Nanobody mutations against a bacterial DUF3047 domain-containing protein

Target sequence: MPRTTLSIAATAFLAALSIGSAFGQASKVVGEKAMFDDLPSPQFSGGGKDKAFKPKDWLEIETKLKISLAPEPPSKTADKITVKWYIAVKNPDKAGTYFLLTKTIDHVNVPLEEDIYCSVYLSPASIKRLTGSDKGGKNAVDLVGYEVLVGGEKKFEETNKNKVGWWNTSSDKISRSEVVPLLSKAETPFSNMWWDRYAEVSADKP

Starting nanobody, numbered sequentially like the target: QVQLQESGGGLVQAGGSLRLSCAASGNTKYLRKMGWYRQAPGKEREFVAAIRYDGDTHYADSVKGRFTISRDNAKNTVYLQMNSLKPEDTAVYYCASGGGAYWGQGTQVTVSS

Structures and outcomes here all come from computed models, not from measurement.

Trial 1. Q: In the binder's CDR1, T28 has no steady contact, while K29 forms salt bridges with target D38 and D57. What does T28D+K29S do?
A: The modelled interface improves, and both mutations are carried forward. D28 still has no steady partner, but S29 hydrogen-bonds to target D37 and K138. A small hydroxyl may suit this mixed-charge spot better than a long cation, though neither mutation is tested alone.

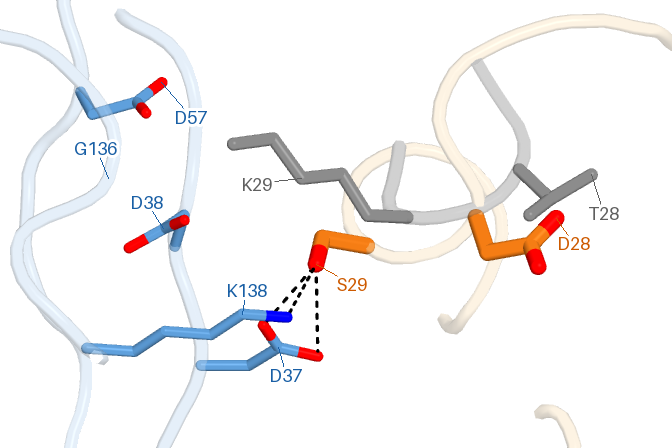
T28D+K29S near target D37, D38, D57 and K138, with old side chains gray, new ones orange and target residues blue. These views use one predicted model apiece and draw its polar contacts as dashes; the text goes by what most predictions agree on, which may be fewer bonds.

Trial 2. Q: Binder K33 in CDR1 pairs with target E60 and E62 and hydrogen-bonds to Y198. Binder R52 in CDR2 pairs with target E62 and both packs against and hydrogen-bonds to Y117. How does K33H+R52E fare?
A: The modelled interface deteriorates sharply, and no reliable pose emerges. Histidine is short and mostly neutral, and glutamate would repel target E62, so the acidic patch probably loses both partners.

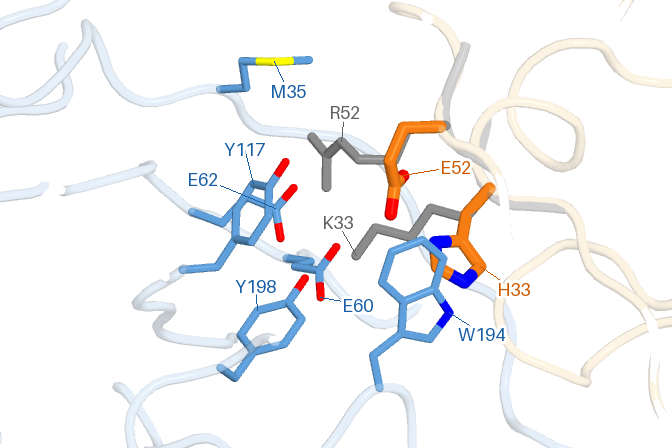
K33H+R52E overlaid on the earlier pose, near target E60, E62, Y117 and Y198.

Trial 3. Q: Binder R32 in CDR1 lies against target D37 and forms a salt bridge with it. What follows from R32S?
A: Compared with the best design so far, the modelled interface deteriorates greatly. S32 hydrogen-bonds to target D37, but the salt bridge and packing disappear, as does binder S29's bond to that aspartate. This single mutation suggests that arginine's charge and reach matter here.

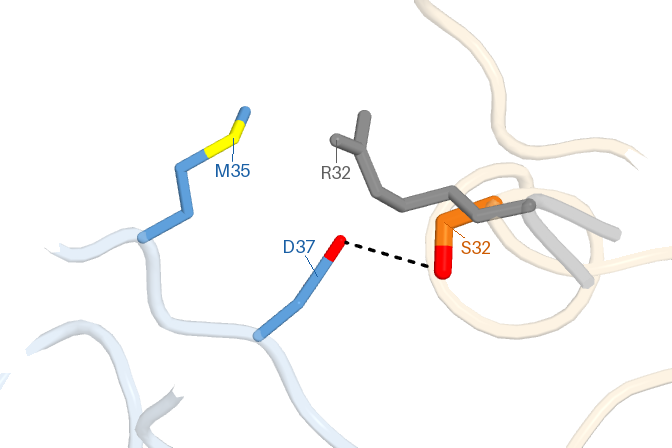
R32S beside target M35 and D37.

Trial 4. Q: Binder Y30 in CDR1 rests on target P40 and D57 and hydrogen-bonds to D57. Binder A101 in CDR3 also touches target P40. What happens with Y30K+A101Y?
A: A large deterioration of the modelled interface follows, leaving the binder's placement uncertain. Lysine lacks a flat ring to lay against proline, and tyrosine may crowd the space that alanine fills. Either could be responsible.

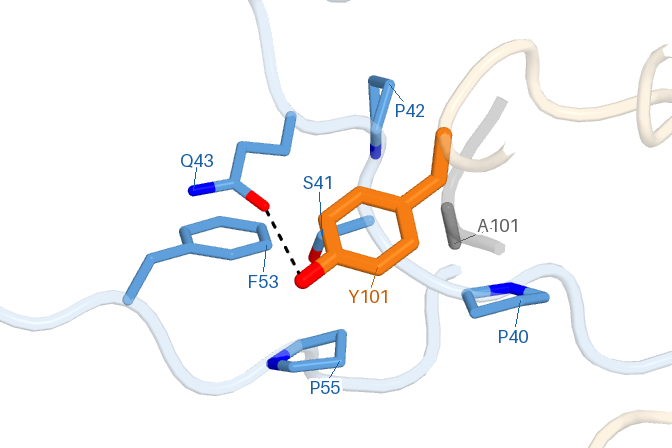
A101Y near target P40, Q43, F53 and P55.

Trial 5. Q: Binder S29 hydrogen-bonds to target D37 and K138, and binder Y30 contacts target P40 and D57. What is the effect of S29T+Y30V?
A: The modelled interface deteriorates badly, with no dependable pose. Threonine keeps a hydroxyl, whereas valine has neither tyrosine's ring nor its hydrogen bond to target D57. That makes Y30V the likelier cause, although threonine's branching could also interfere.

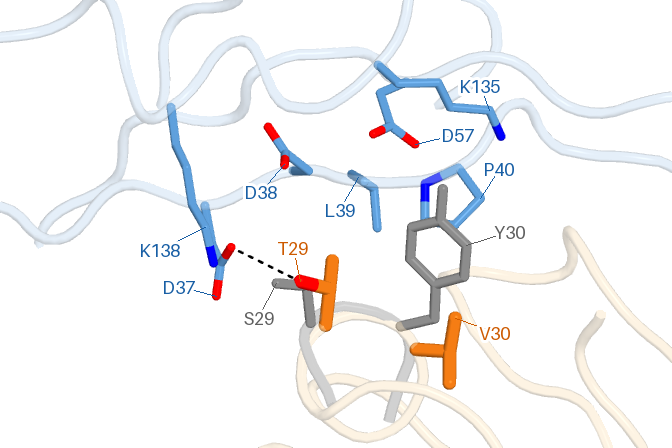
S29T+Y30V near target D37, P40, D57 and K138.

Trial 6. Q: With binder S29 again bonded to target D37 and K138, and binder Y30 on target P40 and D57, what does S29Q+Y30L bring?
A: Here too the modelled interface deteriorates steeply, and the pose is unresolved. Leucine offers more hydrophobic surface than valine but still cannot hydrogen-bond to target D57. Glutamine may also be too long for serine's spot.

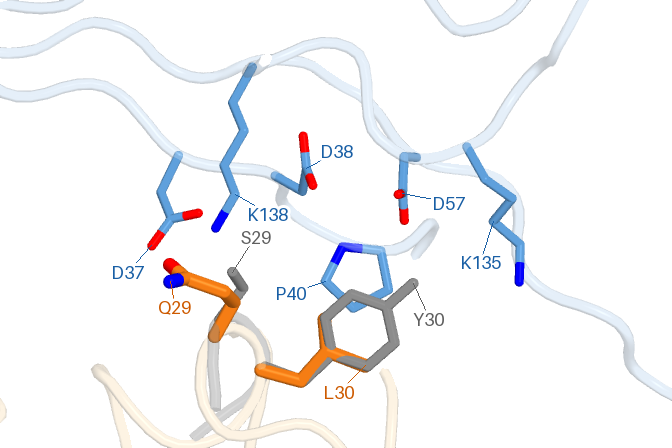
S29Q+Y30L overlaid on the earlier pose, near target D37, P40, D57 and K138.

Trial 7. Q: Binder H58 in CDR2 lies against target D196 and R197. In CDR3, G99 only grazes target L39, P42, F190 and M193, while Y102 rests on target P40 and P55. How does H58E+G99W+Y102R turn out?
A: No trustworthy pose is found, and the modelled interface deteriorates severely. Glutamate may repel target D196, tryptophan may be too bulky, and arginine gives up ring packing on the prolines. The trial cannot separate these effects.

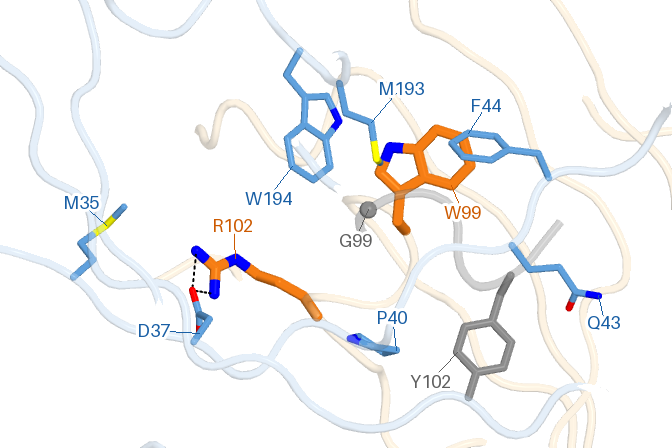
G99W+Y102R near target P40, Q43, M193 and W194.

Trial 8. Q: Binder G99 has no side chain and merely brushes target L39, P42, F190 and M193. What does G99F do?
A: The modelled interface improves, and F99 joins the best design so far. Its ring packs against target L39, K185, F190, M193, W194 and Y198, apparently filling a mostly hydrophobic hollow. Binder R52 gains a hydrogen bond to target Y198, while binder Y102 loses contact with target P40. Position 99 thus has room for a ring, so the problem in trial 7 may be tryptophan's greater size or the accompanying mutations.

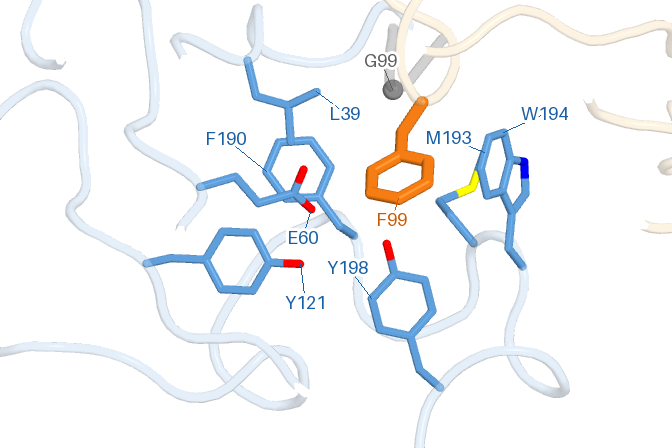
G99F among target L39, F190, M193, W194 and Y198.

Trial 9. Q: Binder S29 bonds to target D37 and K138, binder G98 in CDR3 skims target L39 and W194, and binder F99 occupies the hollow. What comes of S29K+G98A+F99R?
A: The modelled interface deteriorates markedly, and the pose shifts. K29 pairs with target D38 and D57, A98 touches target P40, and R99 forms salt bridges with target E60 and E62. However, binder K33, F47 and A50 all lose their packing on target W194, and binder R32 comes close to the like-charged target K138. The new salt bridges seem not to compensate for the disturbed fit.

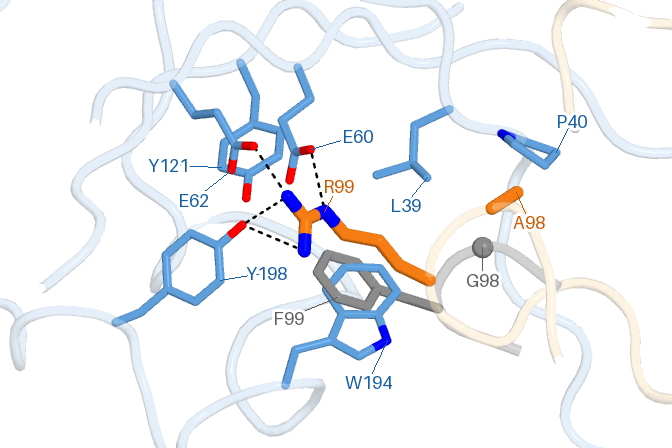
G98A+F99R near target L39, P40, E60, E62 and W194.

Trial 10. Q: Binder S29 bonds to target D37 and K138. In CDR3, G100 makes a backbone-to-backbone hydrogen bond with target Q43, and Y102 rests on target P55. What about S29N+G100L+Y102D?
A: The result is a major deterioration of the modelled interface, without a settled pose. Leucine may disfavor a backbone shape that glycine allows, and aspartate is a poor packing partner for proline. Asparagine's share is unknown.

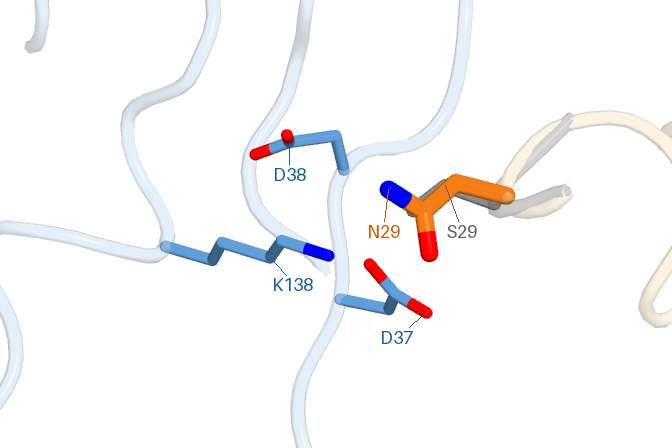
S29N overlaid on the earlier pose, near target D37, D38 and K138.

Trial 11. Q: Binder S29 bonds to target D37 and K138. In CDR2, A50 touches target W194, while H58 lies against target W194 and R197 and hydrogen-bonds to D196. How does S29Y+A50M+H58R compare?
A: The modelled interface deteriorates heavily, and the model cannot place the binder with confidence. All three side chains grow, so crowding is plausible, particularly where alanine sits close to target W194.

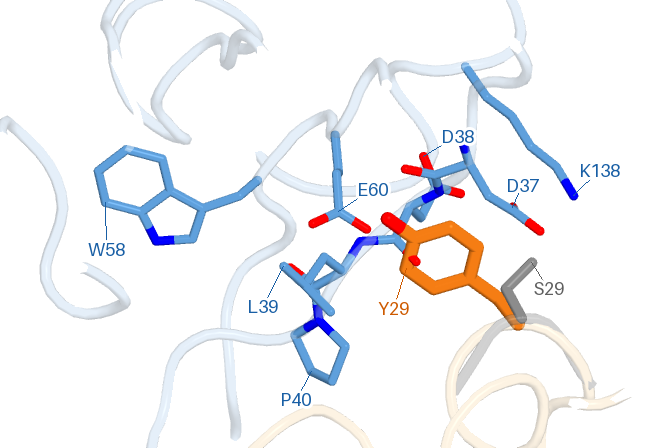
S29Y overlaid on the earlier pose, near target D37, D38 and K138.

Trial 12. Q: Binder G100 bonds through its backbone to target Q43, and binder A101 touches target P40. What results from G100S+A101D?
A: Again the modelled interface deteriorates sharply, with no reliable pose. Aspartate would put a charge against a nonpolar proline, and even serine may restrict the loop's backbone.

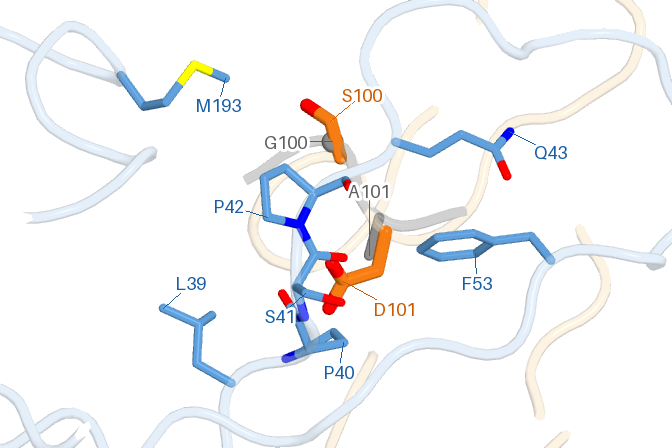
G100S+A101D overlaid on the earlier pose, near target P40, P42 and Q43.

Trial 13. Q: Binder R52 pairs with target E62, hydrogen-bonds to Y117 and Y198, and lies against Y117 and W194. Binder G98 lightly touches target L39 and W194. What does R52S+G98E do?
A: The pose becomes uncertain as the modelled interface deteriorates greatly. Serine is probably too short to maintain arginine's network, and glutamate brings a negative charge toward hydrophobic residues.

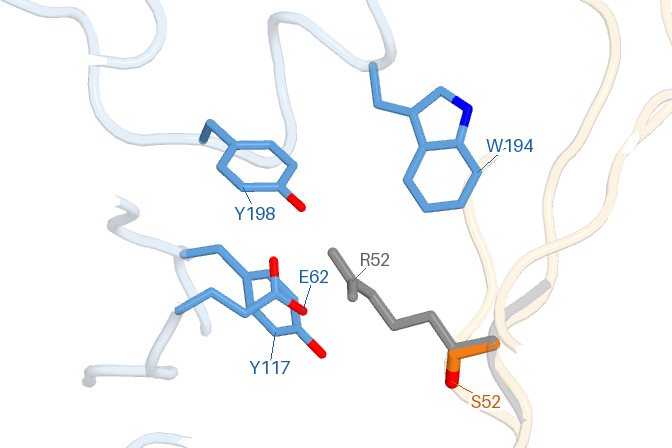
R52S overlaid on the earlier pose, near target E62, Y117, W194 and Y198.

Trial 14. Q: Binder K33 pairs with target E60 and E62 and touches W194. Binder H58 contacts target W194, D196 and R197, and binder G98 skims target L39 and W194. What happens with K33R+H58K+G98A?
A: The modelled interface improves, and all three mutations are kept. R33 retains both salt bridges and hydrogen-bonds to target Y198. K58 packs against target W194 and forms a salt bridge with D196, and A98 touches target P40. Binder R32 gains bonds to target E60 and the D38 backbone, and binder D54 pairs with target K64. Meanwhile binder F47 and F99 lose contact with target W194, and F99 also with Y198. Better charge matching is a plausible reason, but no single mutation can take the credit.

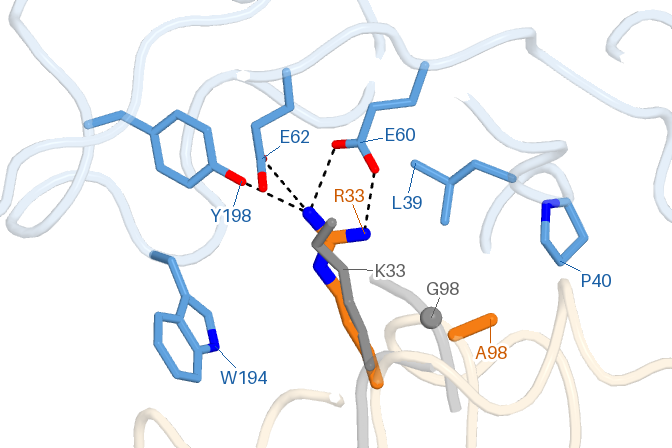
K33R+G98A near target P40, E60, E62, W194 and Y198.

Trial 15. Q: Binder Y30 rests on target P40 and hydrogen-bonds to D57. In CDR2, D54 pairs with target K64 and bonds to Y117, and T57 bonds through its backbone to target R197. How does Y30F+D54Q+T57A fare?
A: The modelled interface deteriorates severely and lacks a dependable pose. Phenylalanine keeps the ring but drops the hydroxyl, and glutamine removes the charge facing target K64. Either loss may matter, while alanine could in principle retain the backbone bond.

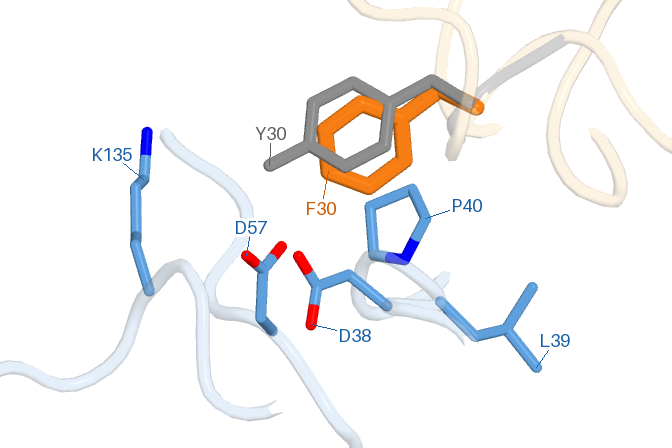
Y30F overlaid on the earlier pose, near target P40 and D57.

Trial 16. Q: Binder S29 bonds to target D37 and K138, binder F99 packs against target L39, F190 and M193, and binder A101 touches target P40. What follows from S29H+F99M+A101H?
A: The modelled interface deteriorates steeply, with no clear placement of the binder. Histidines may crowd two spots held by small residues, and flexible methionine may fill the hollow less well than a ring.

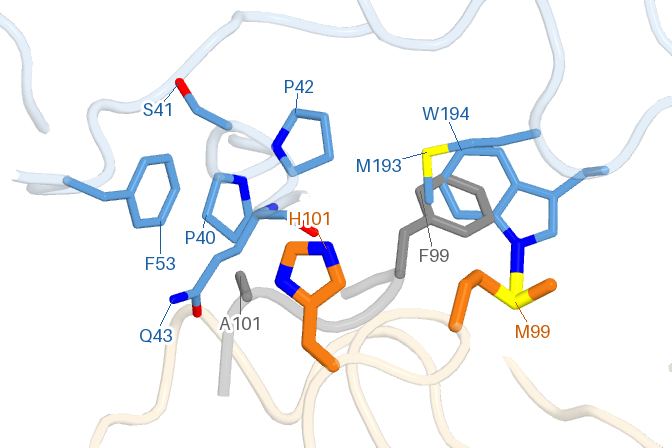
F99M+A101H near target P40, Q43, M193 and W194.

The best design overall comes from trial 14 and carries T28D+K29S+K33R+H58K+G98A+G99F. Its modelled interface is confidently predicted and greatly improved over the start.

Final sequence: QVQLQESGGGLVQAGGSLRLSCAASGNDSYLRRMGWYRQAPGKEREFVAAIRYDGDTKYADSVKGRFTISRDNAKNTVYLQMNSLKPEDTAVYYCASAFGAYWGQGTQVTVSS

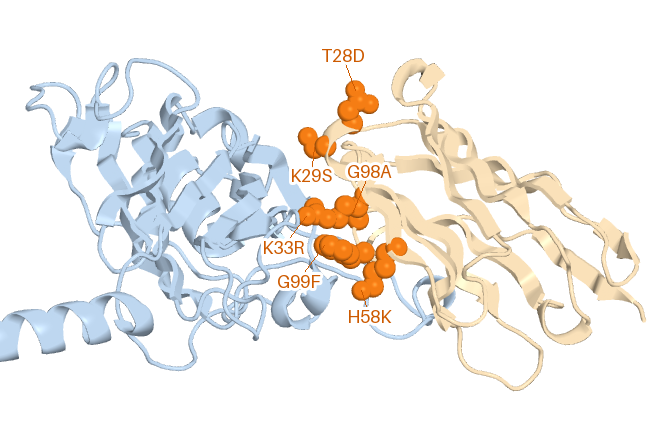
The whole final complex, with the target pale blue, the binder pale orange and side chains that differ from the start as orange spheres.

What does this target want from a binder? The predictions favor long, positive side chains facing its acidic residues: binder R32 at target D37 and E60, R33 at target E60 and E62, R52 at target E62, and K58 at target D196. Binder D54 and D56 supply the opposite charge for target K64 and R197, and both hydrogen-bond to target Y117.

They also favor rings in particular places: phenylalanine at binder 99 against target L39, F190 and M193, and tyrosines at binder 30 and 102 on target P40, with the former also bonding to target D57. Small residues appear to suit the remaining close contacts: serine at binder 29, glycine at 100, and alanine at 50, 98 and 101.

The models argue against shortening or reversing the positive side chains, replacing binder Y30, putting charge at binder 99, or adding bulk at 29, 50, 100 and 101. Only R32S and G99F are tested alone, so the other preferences rest on combined mutations and predicted contacts.